The target was a YlbF family regulator from an Erysipelotrichaceae bacterium, possibly a single domain of it. The site was a mostly helical surface where leucine and isoleucine side chains lay among histidines, asparagines and glutamates.

Target sequence: MDKIILKAKELKAAIDQTSEMKEYLKNKECLENSQEVIELKHHIANLKAQGKLTEAHNLEEIYHAHPLVNNYELSREALCQLLKTIETIIK

Starting nanobody (VHH): QVQLQESGGGLVQAGGSLRLSCVASGRSLSDYTMVWFRQAPGKERKFVAAIDRIGPWYAESVKGRFTISRDNAKNTVHLQMNSLKPEDTAVYYCHSYYARLREQYWGKGTQVTVSS

Structure prediction before any mutation:
């Protein structure tokens, strides 16, 4: 195995142990298991398919303020910032 | 057919409080998500607060000042608005949805005016 590839795998393993990755995966799981959020997403998609864009937008505001969605989005951004920091170090 | 009727709007000084009510008729909405939106003159309609079977959630601009609650026996939802600011001035709309049945209903709105 190429030594660079091995080191990359070691870096991924370290990233997986960060609080940022663990929090992101927890919030993603909570979001994906919420039937209420799943049904809201489907309703929004259906309204868009019907061309009812104003109604869809109203529900999208409710969706993005929902605690499960907000927690997921905040933790995803925190993980993205960690990954950008690592990218800056390795150039 | 569901009808939503808001009440409780009015004129209040900054720092004051108002309690809005929305009464539903025609059908029990206990399984619906109940929502308050508001619309300031010349602006888009904006989410304020929602409540479903699990609990409430809020727009960031009103957290800690507004409380949404529901009384399923009276088919009514309330919005307690405390520490009101001039930027809270808007027409407040009651909204309900039930995603599984793809149903949405809107009230006609109640005016809230907060003077400085």
């Amino acid at each position: 195995m190429d030594k660079i590839i091995l080191k990359a795998k070691e870096l991924k393993a370290a990233i997986d142990q960060t609080s940022e990755m663990k929090e992101y995966l927890k919030n993603k799981e909570c979001l994906e298991n919420s039937q209420e959020v799943i049904e809201l997403k489907h309703h929004i998609a259906n309204l868009k398919a019907q061309g009812k864009l104003t109604e869809a937008h109203n529900l999208e505001e409710i969706y993005h303020a929902h605690p499960l969605v907000n927690n997921y989005e905040l933790s995803r951004e925190a993980l993205c910032q960690l990954l950008k920091t690592i990218e800056t170090i390795i150039k | 057919q569901v009808q939503l009727q808001e009440s409780g709007g009015g004129l209040v000084q900054a720092g004051g409080s108002l309690r809005l009510s929305c009464v539903a008729s025609g059908r029990s909405l206990s399984d619906y998500t109940m929502v308050w939106f508001r619309q300031a003159p010349g602006k888009e309609r904006k989410f304020v607060a929602a409540i479903d079977r699990i609990g409430p959630w809020y727009a960031e601009s009103v957290k800690g000042r507004f409380t949404i609650s529901r009384d399923n026996a009276k088919n009514t939802v309330h919005l307690q608005m405390n520490s009101l600011k001039p930027e809270d001035t808007a027409v407040y709309y009651c909204h309900s949805y039930y995603a599984r049945l793809r149903e949405q209903y809107w009230g006609k709105g109640t005016q809230v005016t907060v003077s400085s």

Residues were numbered sequentially along each chain, not by an antibody scheme. All structures and outcomes were computed predictions of the interface, not measurements.

At the start, the binder's Val35, Phe37, Phe47, Trp57 and Tyr97 gathered around target Ile62, while CDR3 lay against target Glu39, His43 and Asn46.

After Ile54Val/Tyr97Thr/Arg100Glu, predicted affinity was far lower than at the start. The variant had no reliable pose. Binder Tyr97 had covered target Leu40, Leu59 and Ile62, and Arg100 had formed a salt bridge with target Glu39. Lost bulk and charge repulsion were both plausible causes.

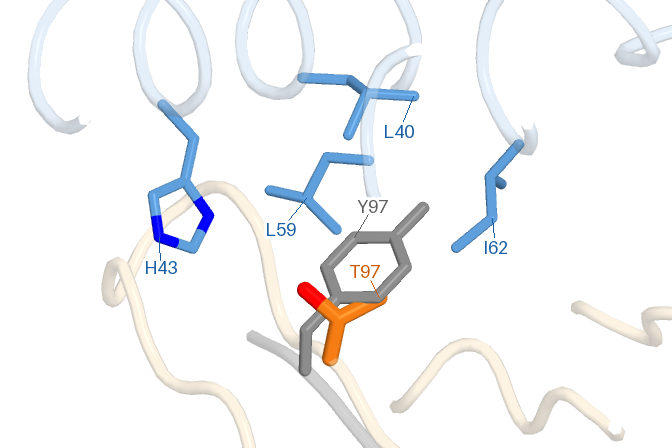
Tyr97Thr near target Leu40, His43, Leu59 and Ile62, with the old side chain gray, the new one orange and the target blue. Dashes in these pictures mark polar contacts in a single prediction; the discussion ignores those that don't recur across predictions.

His95Val/Arg102His was predicted to underperform the starting design, and its placement was uncertain. In CDR3, His95 had only grazed target Leu59 and Ile62, whereas Arg102 had rested on target His43 and Asn46. The shorter histidine may have lacked that reach, though neither replacement was isolated.

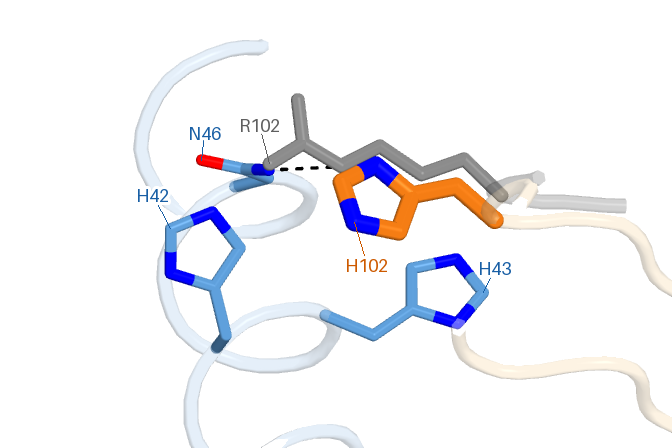
Arg102His near target His42, His43 and Asn46.

Arg102Leu/Glu103Gln/Gln104Met gave a worse predicted binder, with no dependable pose. The replacements removed charged or polar groups from the stretch of CDR3 facing target His43, where Gln104 had also touched target Leu59. No single cause could be identified.

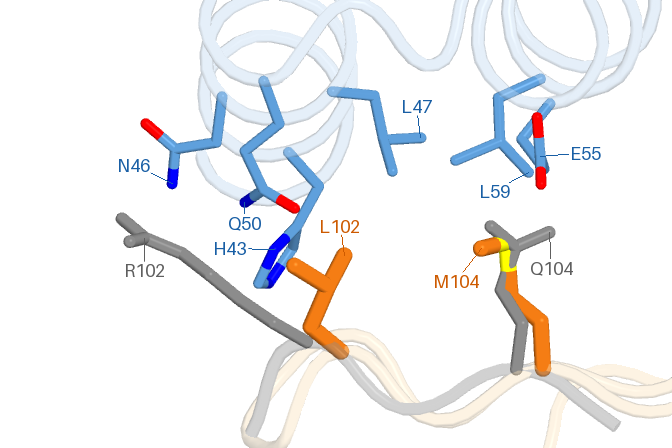
Arg102Leu/Gln104Met near target His43, Asn46, Leu47 and Leu59.

After Val35Thr/Tyr97Arg/Arg100Tyr, modelled affinity fell sharply and the pose was unresolved. Binder Val35 and Tyr97 had both contacted target Ile62, so a hydroxyl and a positive charge may have suited that nonpolar patch poorly. Tyrosine at 100 also could not form a salt bridge with target Glu39.

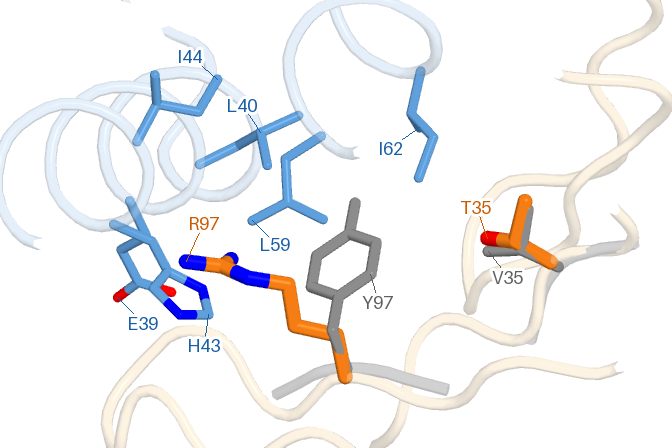
Val35Thr/Tyr97Arg, overlaid on the earlier pose, near target Leu40, Leu59 and Ile62.

Trp57Phe/Tyr98Asn/Gln104Glu was predicted to fall far short of the starting design and could not be placed reliably. Trp57, in CDR2, had hydrogen-bonded to the backbone of target Ile62 and covered Ile62, Ala65, His66 and Pro67. Phenylalanine is smaller and lacks the ring NH donor, making it one possible cause.

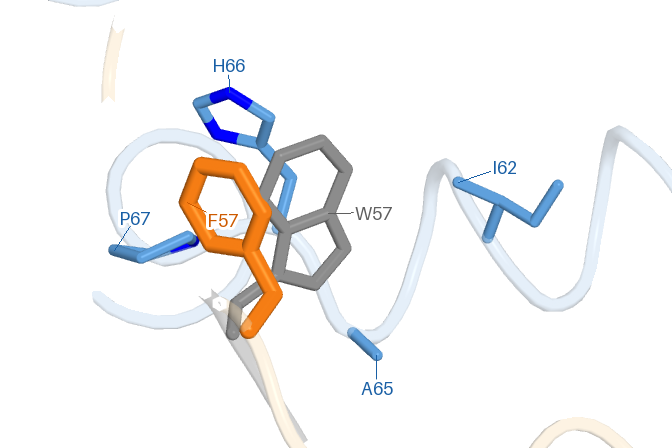
Trp57Phe, overlaid on the earlier pose, near target Ile62, Ala65, His66 and Pro67.

Tyr98Ser made essentially no difference to predicted binding, and was not kept. The CDR3 tyrosine had made no consistent target contact, so its ring appeared dispensable. Serine brushed target His43, while binder Arg102 lost its packing against target Asn46.

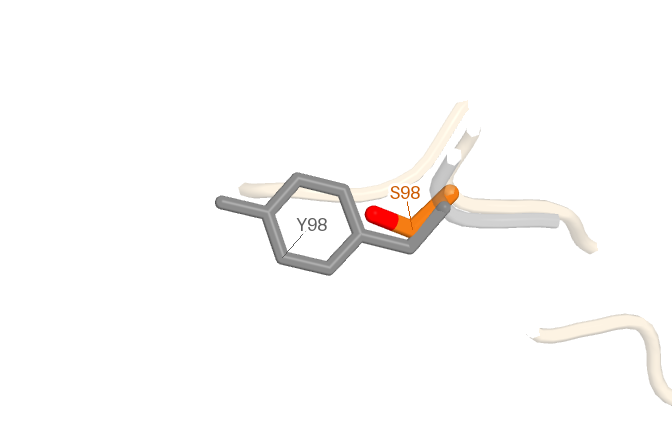
Tyr98Ser, with no target residue close enough to be drawn.

After Val35Arg/Ala50Leu, predicted affinity was lower and no convincing pose emerged. Binder Val35 in CDR1 had rested on target Ile62, and Ala50 in CDR2 had just reached it. Larger side chains, one of them charged, may have crowded that space.

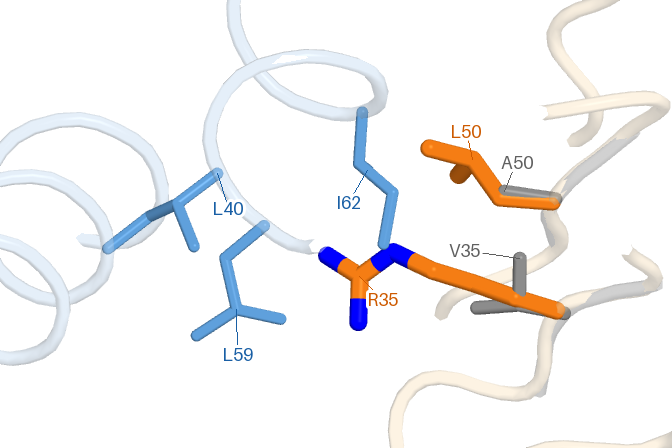
Val35Arg/Ala50Leu, overlaid on the earlier pose, near target Leu40, Leu59 and Ile62.

Gln104Glu was predicted to outperform the starting design and became the best design so far. The binder's glutamine had packed against target His43 and Leu59, whereas glutamate hydrogen-bonded to His43. A carboxylate is a good acceptor for a histidine NH, which probably explained the gain. The earlier loss with Trp57Phe/Tyr98Asn/Gln104Glu therefore likely involved the other replacements.

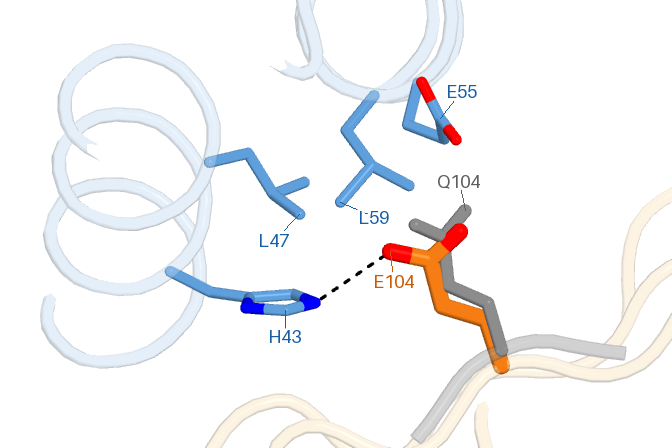
Gln104Glu near target His43, Leu47, Glu55 and Leu59.

Asp52Glu/Tyr97Ile/Arg102Trp gave a far worse predicted binder than the best design so far, without a trustworthy pose. Binder Asp52 had lightly touched target His66, Tyr97 had covered the nonpolar patch, and Arg102 had by then gained a hydrogen bond to target Asn46. A rigid tryptophan may have fitted poorly there, but the causes could not be separated.

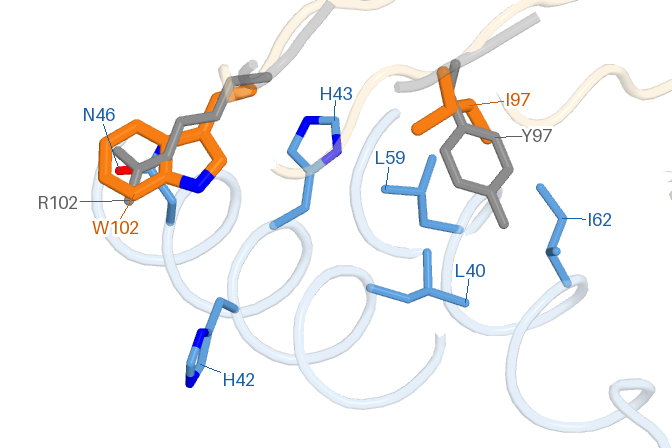
Tyr97Ile/Arg102Trp near target Leu40, His43, Asn46, Leu59 and Ile62.

After Tyr97Ile alone, predicted affinity was about the same, and tyrosine stayed. Isoleucine held target Leu59 but lost Leu40 and Ile62. Binder Asp52 gained a hydrogen bond to target His66, perhaps offsetting losses that included the framework contacts of Lys46 with target Glu61 and Trp106 with target Asn58. A smaller hydrophobic residue thus seemed tolerable at 97.

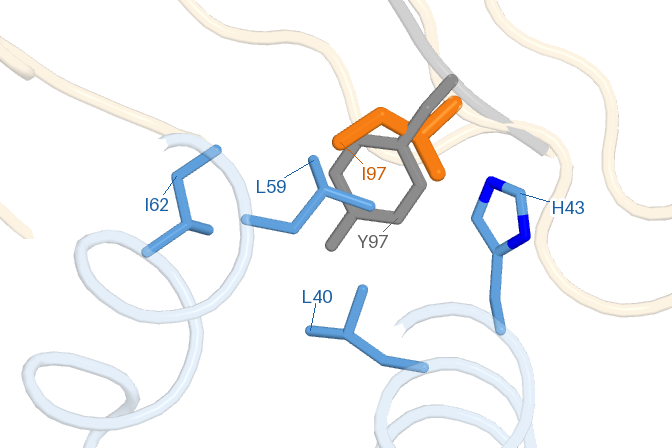
Tyr97Ile near target Leu40, His43, Leu59 and Ile62.

Arg53Ser/Ile54Leu was predicted to underperform the best design so far. In CDR2, Arg53 had formed a salt bridge with target Glu36, which serine scarcely reached, and Leu54 lost the isoleucine's faint contact there. Binder Ala99 also came off target His43. Losing the charge pair without a substitute may have contributed.

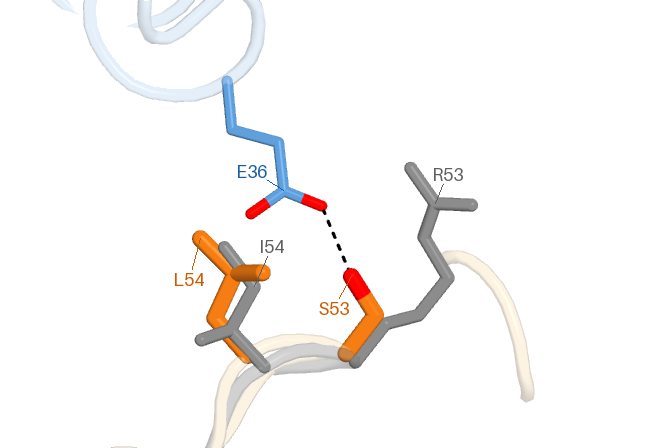
Arg53Ser/Ile54Leu near target Glu36.

Val35Ala left predicted binding about unchanged and was not adopted. Binder Val35 had packed against target Ile62, which alanine only grazed, suggesting that this contact contributed little.

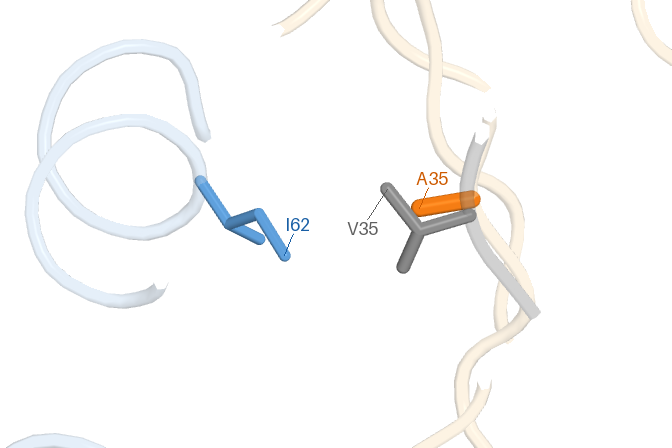
Val35Ala near target Ile62.

After Tyr98Ser/Ala99Ser, predicted affinity was far higher, and both replacements were carried forward. Binder Ser99 retained alanine's packing on target Glu39 and His43 and added a hydrogen bond to His43. Binder Tyr97 and Glu104 also settled against His43, although Arg100 lost packing on Glu39 and Arg102 its hydrogen bond to Asn46. Since Tyr98Ser alone had been neutral in the starting design, the small hydroxyl-bearing residue at 99 was the likelier source, possibly helped by its neighbor.

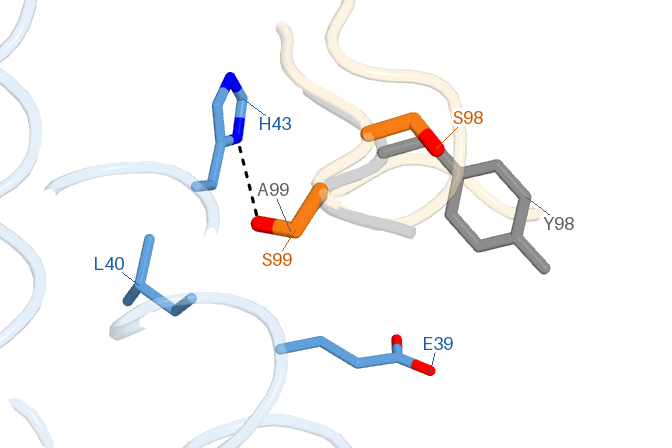
Tyr98Ser/Ala99Ser near target Glu39, Leu40 and His43.

Asp52Asn/Gly55Ile/Arg102Leu was predicted to outperform the best design so far and replaced it. Binder Asn52 packed against and hydrogen-bonded to target Glu36, while Arg53 lost its salt bridge there. An amide can donate to a carboxylate that aspartate would repel. Binder Ile55 brushed target Pro67, and Leu102 preserved the packing on target His43 and Asn46, so arginine seemed unnecessary. The gain belonged to the set as a whole.

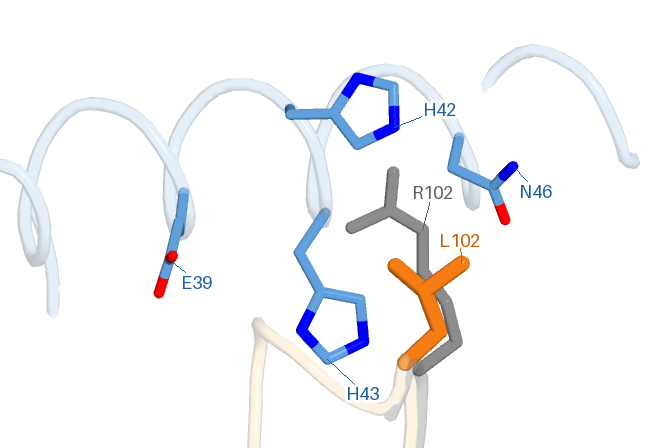
Arg102Leu near target Glu39, His42, His43 and Asn46.

Ser99Thr/Glu103Tyr/Glu104Leu gave a far worse predicted binder. Binder Thr99 made a backbone hydrogen bond with target His43 but lacked serine's packing, and Tyr103 had no consistent contact. Leu104 could not reproduce glutamate's hydrogen bond and lay against target Glu55 instead. Binder Tyr97 left His43, and Leu102 exchanged target Asn46 for Leu47. The loosened hold on His43 was the likely explanation.

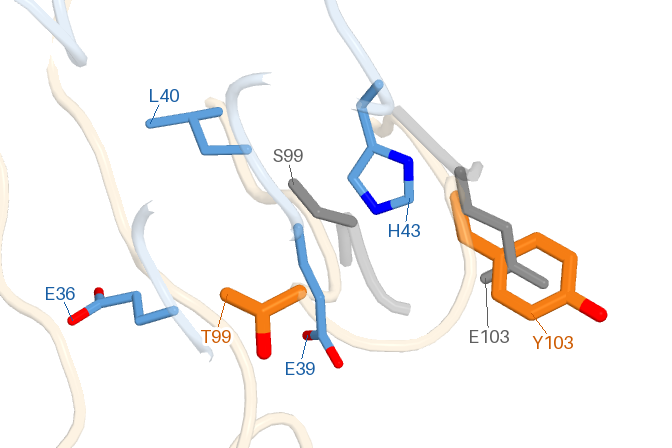
Ser99Thr/Glu103Tyr near target Glu36, Glu39, Leu40 and His43.

After Trp57Tyr/Tyr97Trp/Ser98His, predicted affinity was far lower, with no reliable pose. Binder Trp57 and Tyr97 had both packed on target Ile62, and Ser98 had grazed target His43. Tyrosine may have missed the tryptophan's backbone hydrogen bond, or the larger rings may have crowded CDR3.

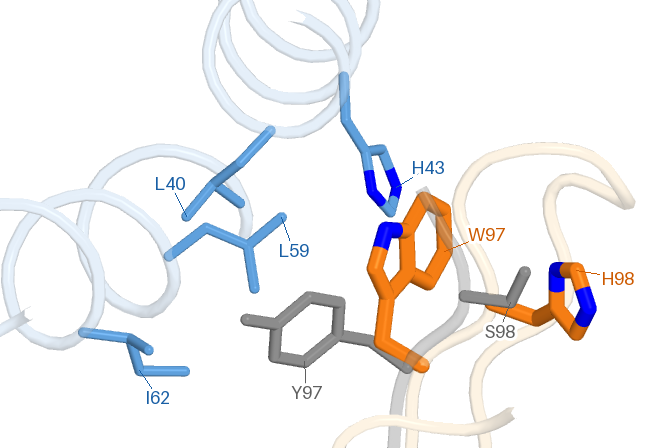
Tyr97Trp/Ser98His, overlaid on the earlier pose, near target Leu40, His43, Leu59 and Ile62.

The best design overall carried Asp52Asn/Gly55Ile/Tyr98Ser/Ala99Ser/Arg102Leu/Gln104Glu. It was predicted to bind far better than the start, with a confidently modelled interface.

Final sequence: QVQLQESGGGLVQAGGSLRLSCVASGRSLSDYTMVWFRQAPGKERKFVAAINRIIPWYAESVKGRFTISRDNAKNTVHLQMNSLKPEDTAVYYCHSYSSRLLEEYWGKGTQVTVSS

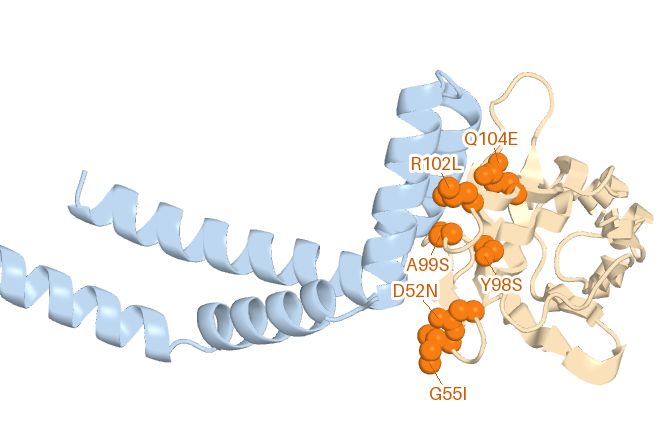
The whole final complex, with the target pale blue, the binder pale orange and side chains that differ from the start as orange spheres.

The predictions favored an aromatic cover over the target's Ile62 patch, supplied by binder Phe37, Phe47, Trp57 and Tyr97, with Lys46 and Trp106 meeting target Glu61 and Asn58. Of these, only 57 and 97 were varied. Tryptophan at 57 was never replaced without a loss, though always in combination, while 97 tolerated isoleucine and nearby 35 tolerated alanine.

Around target His43, the predictions favored hydrogen-bonding partners, serine at binder 99 and glutamate at 104, with serine at 98 and leucine at 102 alongside. Target Glu36 appeared to suit a donor, such as asparagine at binder 52. On the evidence of combined replacements, the changes to avoid were charge or extra bulk beside target Ile62, an acid at binder 100 facing target Glu39, and nonpolar residues at 104 that could not hydrogen-bond to target His43.